The starting design is a nanobody of 121 residues, and it has no well-defined position on its target, a bacterial PemK-like protein. The structures here are models, so every effect on binding should be read as a prediction rather than a measurement.

Target sequence: MSGKITYKQRDIVLTKFPFSNLVDFKVRPVLVLSKNSYNRKYADVIVCAVTSNLEESEYGHTITTASLEEGHLKLTNKIRVDAIANIEQAIIIKKIGCLKSALFNKVLKMIDTLFIDIK

Starting nanobody: QVQLVESGGGLVQAGGSLRLSCAASGFTSGFYLTHWYRQAPGKEREWVAAIDNENSYTHYADSVKGRFTISRDNAKNTVYLQMNSLKPEDTAVYYCNVEIIEGLEPDGAYWGQGTQVTVSS

The two are predicted to dock like this:
């Protein structure tokens, strides 16, 4: 058994996606949103989706390799801040990068606009 | 181009063991997952196990946990599936599959021709 890795806020990770019929295995990139104290305390993390689908989206934020503190992106990607999920850290396969702090703060502000009805 | 060759299949009595091999050639650098799938006659193909090329991640279908072990020899670019305590319901053609991941996207998938495993009661 390999040792446990606790994932950190701003990490971009590859994760296993459960299947309804359990006949295939799918991998998806996600951004870790939950703060480090949450991630150390619980088996789960709160994430949002990362996709190469660049279709117009009010709650999407475009990223490239220049957006990363660590790692590399083959293609331009979009963070979908409205595609939020709770996942177990045990199904995360690998950390592949880390979003720059300044850009992550913009993601947090975009999440605020999603949840706070501000005029 | 990646080519995959499975071997190690055969006929075995229930309770026995077999070790499957998936030898890969024509390699690319980067991160990839190697999977085993199986397909019995008249059934849908079923995922069995996965391992990454860095040996940090392994995962198994519930039906094989505790009986099957996936492993990797990176020097030989070969993935093994050790199958113990075999049951007649494990009878299937076993396929090796490599899924290459570049950045955040799958960059290609490659399949072997399969190797037959037959478990007699």
């Amino acid at each position: 058994m390999s040792g446990k890795i606790t994932y950190k806020q701003r990490d971009i990770v590859l994760t296993k996606f459960p299947f309804s019929n359990l006949v295939d295995f799918k991998v998806r990139p996600v951004l870790v949103l939950s703060k480090n104290s949450y991630n150390r305390k619980y088996a789960d993390v709160i994430v949002c989706a990362v996709t190469s689908n660049l279709e117009e989206s009010e709650y999407g934020h475009t990223i490239t390799t220049a957006s990363l503190e660590e790692g590399h992106l083959k293609l331009t990607n979009k963070i979908r801040v409205d595609a939020i999920a709770n996942i177990e850290q045990a199904i995360i396969i690998k950390k592949i990068g880390c979003l720059k702090s300044a850009l992550f703060n913009k993601v947090l502000k975009m999440i605020d606009t999603l949840f706070i009805d501000i005029k | 181009q990646v080519q995959l060759v499975e071997s190690g299949g055969g006929l075995v009595q229930a309770g026995g063991s077999l070790r499957l091999s998936c030898a890969a050639s024509g390699f690319t650098s980067g991160f990839y997952l190697t999977h085993w799938y199986r397909q019995a006659p008249g059934k849908e193909r079923e995922w069995v196990a996965a391992i990454d090329n860095e040996n940090s991640y392994t995962h198994y279908a519930d039906s094989v946990k505790g009986r099957f072990t996936i492993s990797r020899d990176n020097a030989k670019n070969t993935v093994y599936l050790q199958m113990n305590s075999l049951k007649p319901e494990d009878t299937a053609v076993y396929y090796c599959n490599v899924e290459i991941i570049e950045g955040l996207e799958p960059d290609g998938a490659y399949w072997g021709q399969g190797t037959q495993v037959t478990v007699s009661s």

Residues are numbered sequentially along each chain, not by an antibody scheme. Each round makes substitutions in the template, the best design so far, and is compared with it.

Round 1 changes glutamate 102 to methionine in the binder's CDR3, which is predicted to weaken binding to the target. A charged side chain becomes a flexible, nonpolar one, but neither version docks reliably, so there are no contacts to explain the loss. The starting design remains the template.

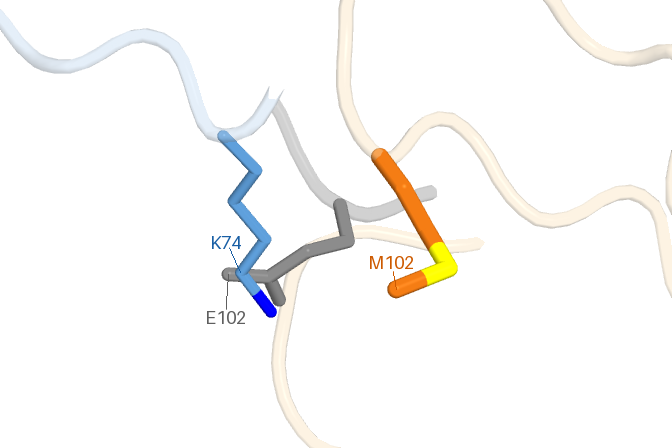
Glutamate 102 to methionine near target Lys74, with the old side chain gray, the new one orange and target residues blue. Only one of the repeated predictions is pictured each time, with dashes for its possible hydrogen bonds; the text follows the consensus of the predictions, so the two can differ.

Round 2 pairs phenylalanine 31 to leucine with leucine 33 to tyrosine, both in CDR1. The predicted change in binding is a decrease. The pair removes an aromatic ring at one position and adds one at the other. The pose stays uncertain, neither substitution can be singled out, and both are dropped.

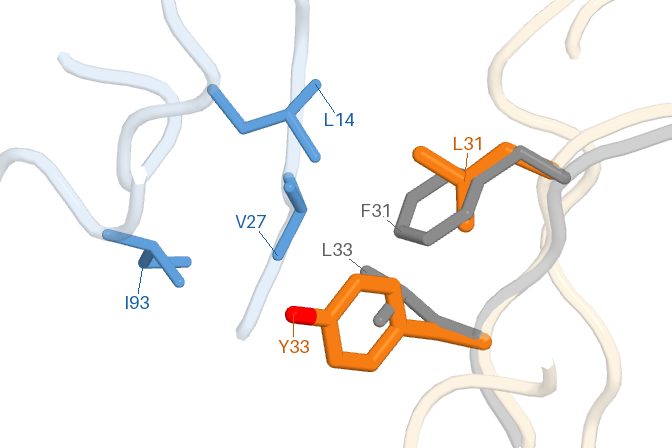
Phenylalanine 31 to leucine and leucine 33 to tyrosine near target Leu14, Val27 and Ile93, with the old binder laid onto the new pose.

Round 3 tests glutamate 102 to glutamine, and the modelled verdict is an impaired binder. Glutamine keeps the shape of glutamate without its charge. With methionine also faring worse, the acid may matter, although there is no dependable pose to confirm it. Glu102 stays.

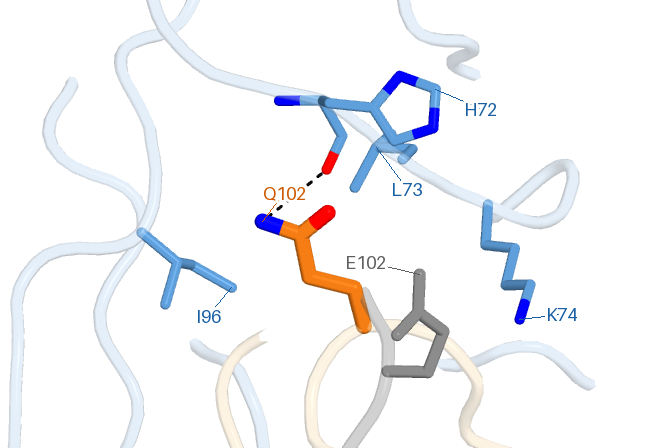
Glutamate 102 to glutamine near target His72, Leu73, Lys74 and Ile96.

Round 4 takes phenylalanine 31 to lysine, and predicted binding worsens. A positive charge replaces the CDR1 ring, and the nanobody still finds no settled position. The template is unchanged.

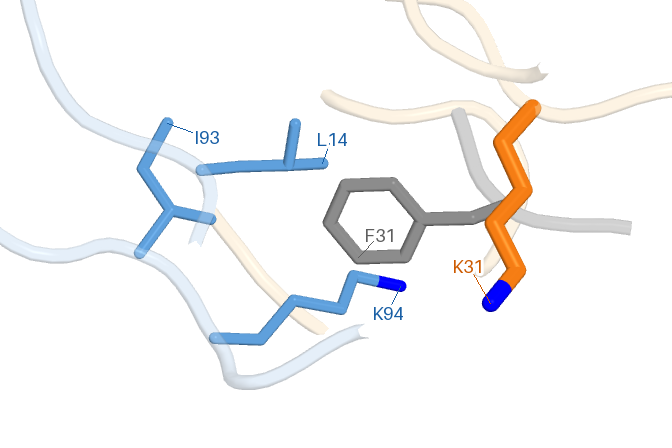
Phenylalanine 31 to lysine near target Leu14, Ile93 and Lys94.

Round 5, phenylalanine 31 to glycine, is expected to weaken binding. The side chain is gone altogether and docking remains unresolved. Every replacement so far gives up the ring, which suggests that it is useful. Phe31 is retained.

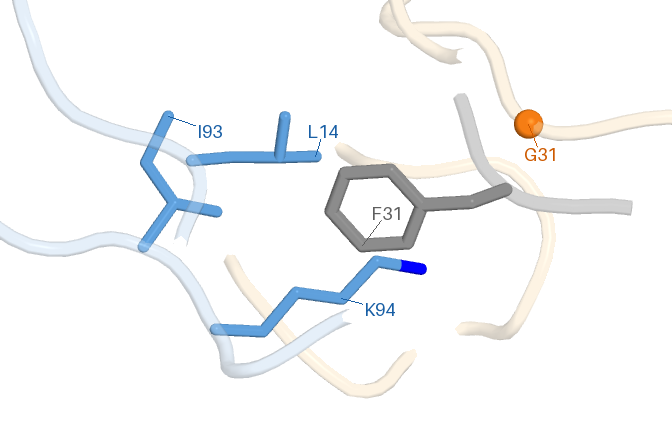
Phenylalanine 31 to glycine near target Leu14, Ile93 and Lys94.

Round 6 changes glutamate 105 to leucine in CDR3. The computed effect on binding is a decrease. Making the loop more hydrophobic here yields no reliable pose, so the cause is unclear. Glu105 stays.

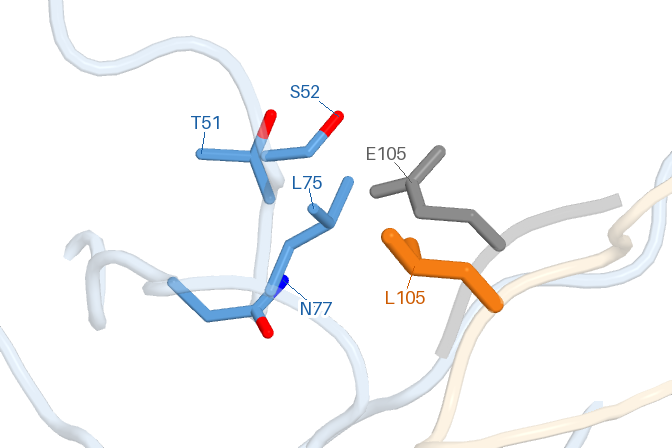
Glutamate 105 to leucine near target Thr51, Ser52, Leu75 and Asn77.

Round 7 takes histidine 35 to isoleucine at the end of CDR1, and the prediction is an improved binder. The nanobody now adopts a well-defined pose, with its Ile35 resting against Phe25 in a target loop. A branched hydrocarbon plausibly suits that ring better than a polar imidazole, which is costly to bury. This variant becomes the template.

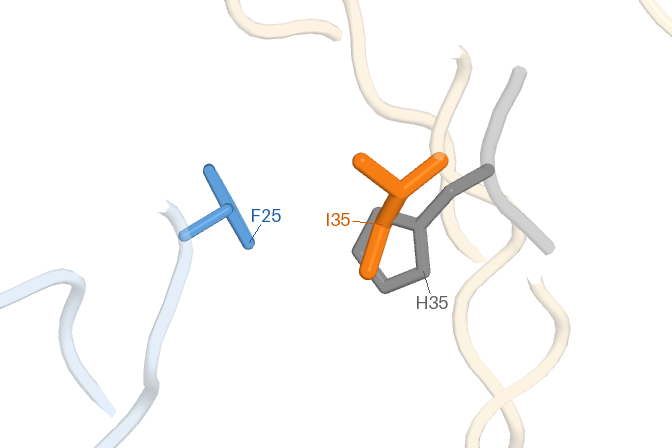
Histidine 35 to isoleucine beside target Phe25.

Round 8 tests glutamate 102 to glycine, and predicted binding worsens sharply. In the template, Glu102 lies against target Lys74, and with glycine the defined pose is lost. Glycine removes that contact and may loosen CDR3. Methionine, glutamine and glycine all lack the negative charge, so attraction to the lysine could contribute, though the modelled contact is not a salt bridge. Glu102 is kept.

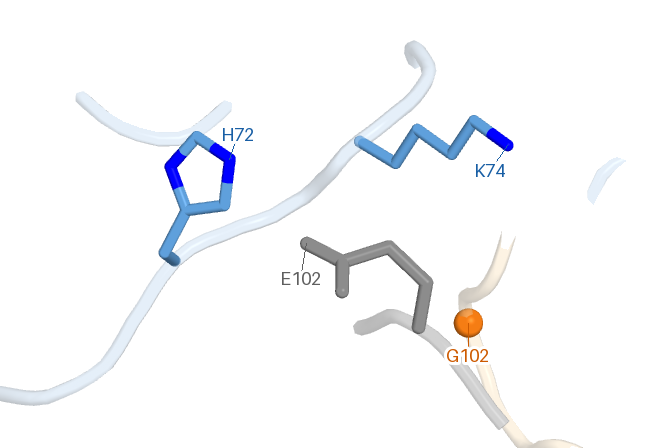
Glutamate 102 to glycine near target His72 and Lys74, with the variant laid onto the earlier design's pose.

Round 9, glutamate 54 to tryptophan in CDR2, is predicted to weaken binding. The template's Glu54 forms a salt bridge with target Lys94, whereas the variant no longer docks convincingly. The likely cost is the lost charge pair, though the bulk of the indole may add to it. The substitution is dropped.

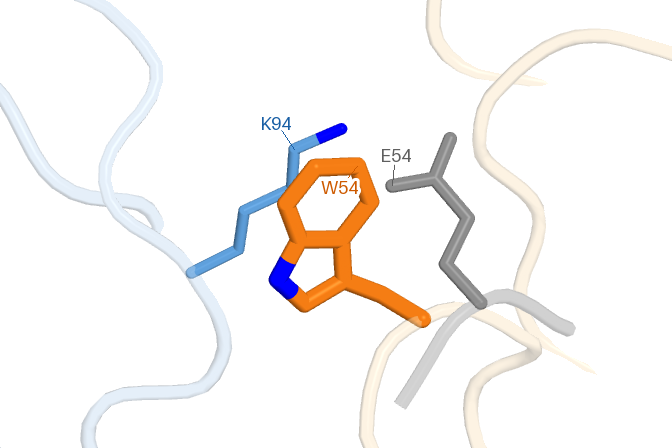
Glutamate 54 to tryptophan beside target Lys94.

Round 10 changes leucine 104 to isoleucine in CDR3. The predicted change in binding is essentially none. Both isomers nestle among target Ile12, Pro29, Leu73 and Ile96, so this hydrophobic patch appears to accept either branching pattern. The binder's Glu102 gains a hydrogen bond to target His72 without evident benefit. The template keeps Leu104.

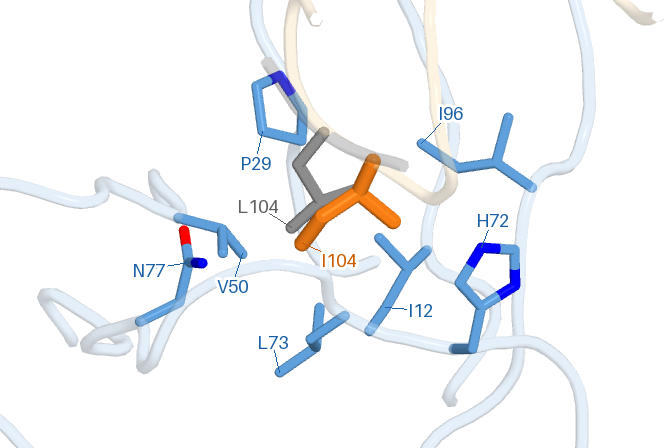
Leucine 104 to isoleucine among target Ile12, Pro29, Val50, His72, Leu73, Asn77 and Ile96.

Round 11 combines asparagine 55 to phenylalanine in CDR2 with leucine 104 to phenylalanine. The modelled verdict is an impaired binder. In the template, Asn55 has no consistent partner and Leu104 occupies the hydrophobic patch, while in the variant the pose becomes uncertain. A ring may be too large for that patch, but position 55 could equally be responsible. Neither substitution is carried forward.

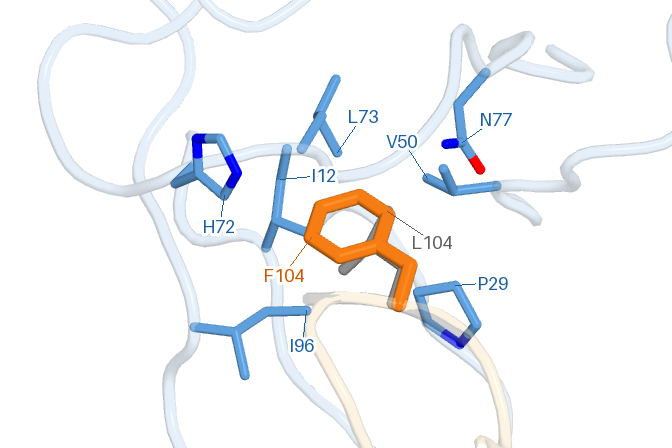
Leucine 104 to phenylalanine among target Ile12, Pro29, Val50, His72, Leu73, Asn77 and Ile96.

Round 12 takes tyrosine 57 to phenylalanine in CDR2, and predicted binding improves. The tyrosine leans on target Ile93, while the phenylalanine also reaches target Phe25, Ile91 and Ile92. Without its hydroxyl, the ring can probably settle further into this nonpolar surface. The binder's framework Glu44 also picks up contact with target Val23. The variant is the new template.

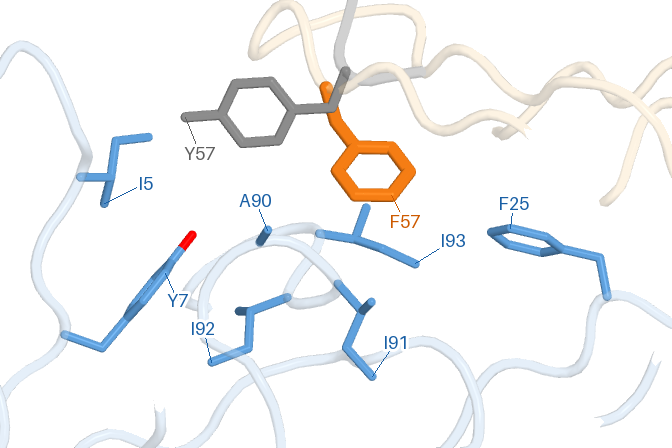
Tyrosine 57 to phenylalanine near target Phe25, Ala90, Ile91, Ile92 and Ile93.

Round 13, aspartate 52 to leucine in CDR2, is expected to weaken binding. The aspartate has no consistent target contact, and the leucine only grazes target Leu14, Ile93 and Lys94. The binder's Leu33 gains contact with target Phe25, and its His59 hydrogen-bonds to target Lys16. However, its Phe31 and Leu33 both leave target Ile93, and its Trp47 leaves target Lys16. In this template, the leucine seems to disturb more packing than it supplies. Asp52 stays.

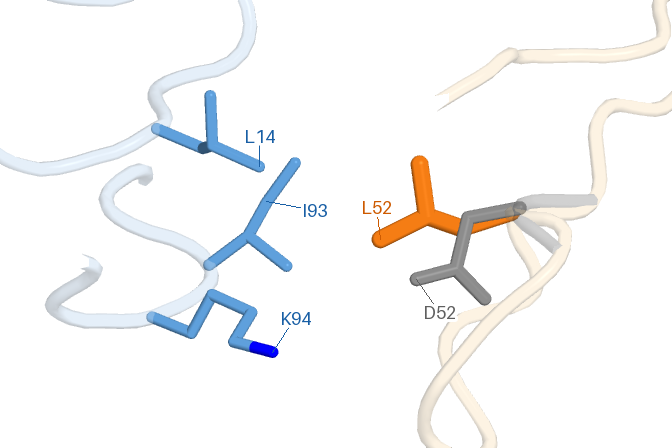
Aspartate 52 to leucine near target Leu14, Ile93 and Lys94, with the old binder laid onto the new pose.

Round 14 changes proline 106 to leucine in CDR3. The computed effect on binding is an increase. Neither residue touches the target consistently, and the contact between binder Glu44 and target Val23 disappears, so the contacts do not explain the gain. Releasing proline's backbone constraint may help the loop, but that is conjecture. Leu106 enters the template.

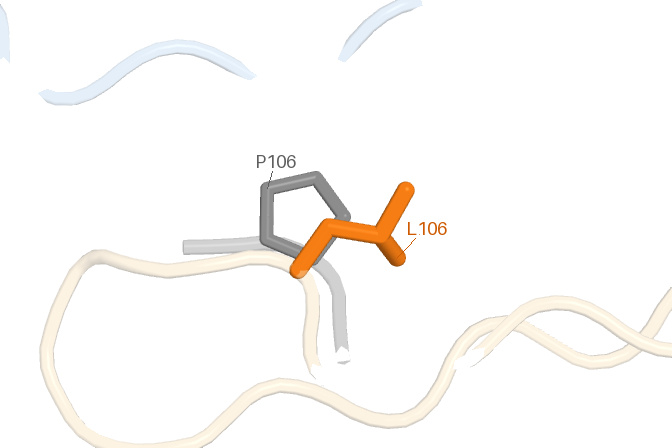
Proline 106 to leucine, with no target residue close enough to be drawn.

Round 15 pairs phenylalanine 31 to histidine with leucine 104 to glutamate, and the prediction is an impaired binder. Phe31 lies against target Ile93 and Lys94, whereas His31 only brushes target Leu14 and Lys74. Glu104 gives up the hydrophobic patch that Leu104 occupies, and the pose shifts. The binder's Leu33 trades target Ile93 for Phe25, and its Trp47 loses target Lys16 and Asp24. Its Glu54 now pairs with target Lys74, and its Phe57 meets target Leu14. A carboxylate is a poor match for a nonpolar patch, but the two substitutions cannot be separated. Both are dropped.

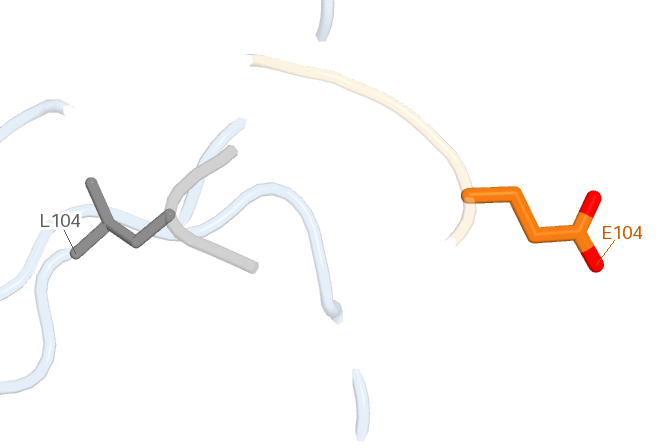
Leucine 104 to glutamate, with the old binder laid onto the new pose and no target residue close enough to be drawn.

Round 16 combines aspartate 52 to leucine with isoleucine 101 to phenylalanine in CDR3, and predicted binding improves greatly. Where Asp52 just grazes target Ile93, Leu52 sits firmly against target Ile93 and Lys94. Ile101 contacts target Leu14, and the larger Phe101 extends to target Val27 as well. The binder's Phe31 moves from target Ile93 to Ile96, its Leu33 gains target Phe25, and its Glu44 regains target Val23.

The pair appears to cover the target's hydrophobic strands more completely. Leu52 alone fares worse in round 13, so its value may depend on Phe101 or on the intervening Leu106. Phe101 is not tested alone, so the credit belongs to the pair, and both enter the template.

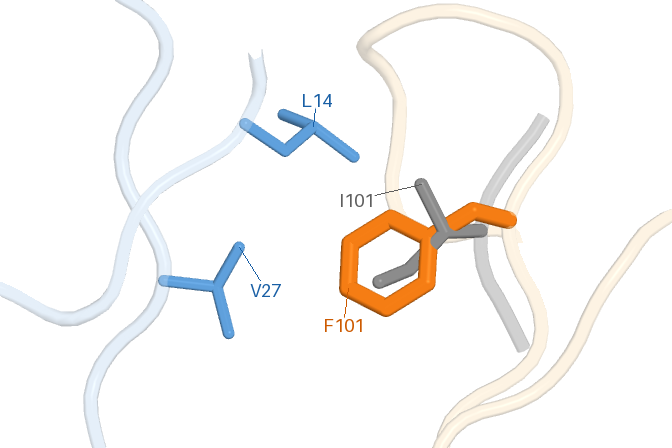
Isoleucine 101 to phenylalanine beside target Leu14 and Val27.

Round 17, phenylalanine 101 to tyrosine, is predicted to leave binding about the same. Both rings rest on target Leu14 and Val27, and the added hydroxyl seems to be tolerated without finding a partner. The template keeps Phe101.

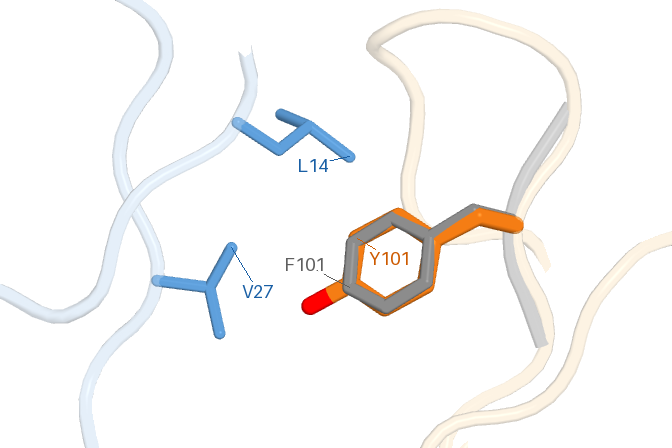
Phenylalanine 101 to tyrosine beside target Leu14 and Val27.

The best design overall is the template from round 16, carrying Ile35, Leu52, Phe57, Phe101 and Leu106. It has a well-defined modelled interface and is predicted to bind far better than the start.

Final nanobody: QVQLVESGGGLVQAGGSLRLSCAASGFTSGFYLTIWYRQAPGKEREWVAAILNENSFTHYADSVKGRFTISRDNAKNTVYLQMNSLKPEDTAVYYCNVEIFEGLELDGAYWGQGTQVTVSS

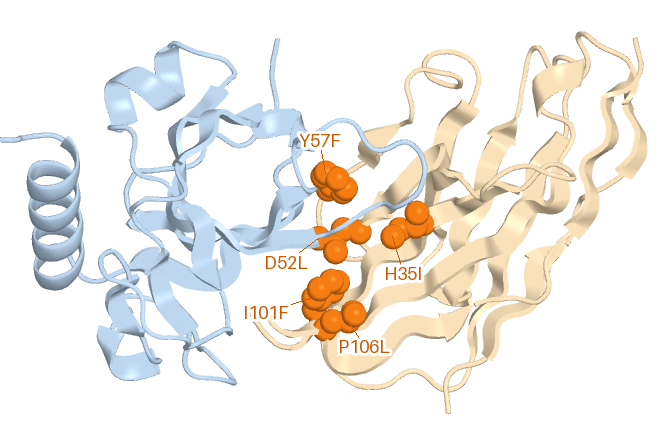
The final complex, with the target pale blue, the binder pale orange and side chains that differ from the start as orange spheres.

The predictions favor a binder that surrounds target Phe25 with largely nonpolar side chains, here Leu33, Ile35, Trp47, Ala50, Phe57 and His59. The framework helps hold that target loop, with binder Tyr37 and Trp47 hydrogen-bonding to its backbone. The target stretch from Ile91 to Ile93 suits phenylalanine over tyrosine at binder position 57, and binder Asn55 hydrogen-bonds to the backbone of target Ile93.

On the target's strands, the models favor Phe31 against Leu14, Lys94 and Ile96, and either phenylalanine or tyrosine at 101 over Leu14 and Val27, accompanied by Leu52. Binder position 104 takes leucine or isoleucine in the patch formed by target Ile12, Pro29, Leu73 and Ile96. Position 106 prefers leucine to proline for reasons that remain unclear.

Acidic binder residues meet the target's lysines: Glu54 pairs with Lys94, Asp107 pairs with Lys74, and Glu105 lies along Lys74 and Leu75. Glu102 is also worth keeping, although it has no steady contact in the final model. The predictions argue against removing the acids at 54, 102 and 105, replacing Phe31, or adding Leu52 on its own. Aromatic or charged residues at 104 also look unfavorable, though each is tested only alongside another substitution.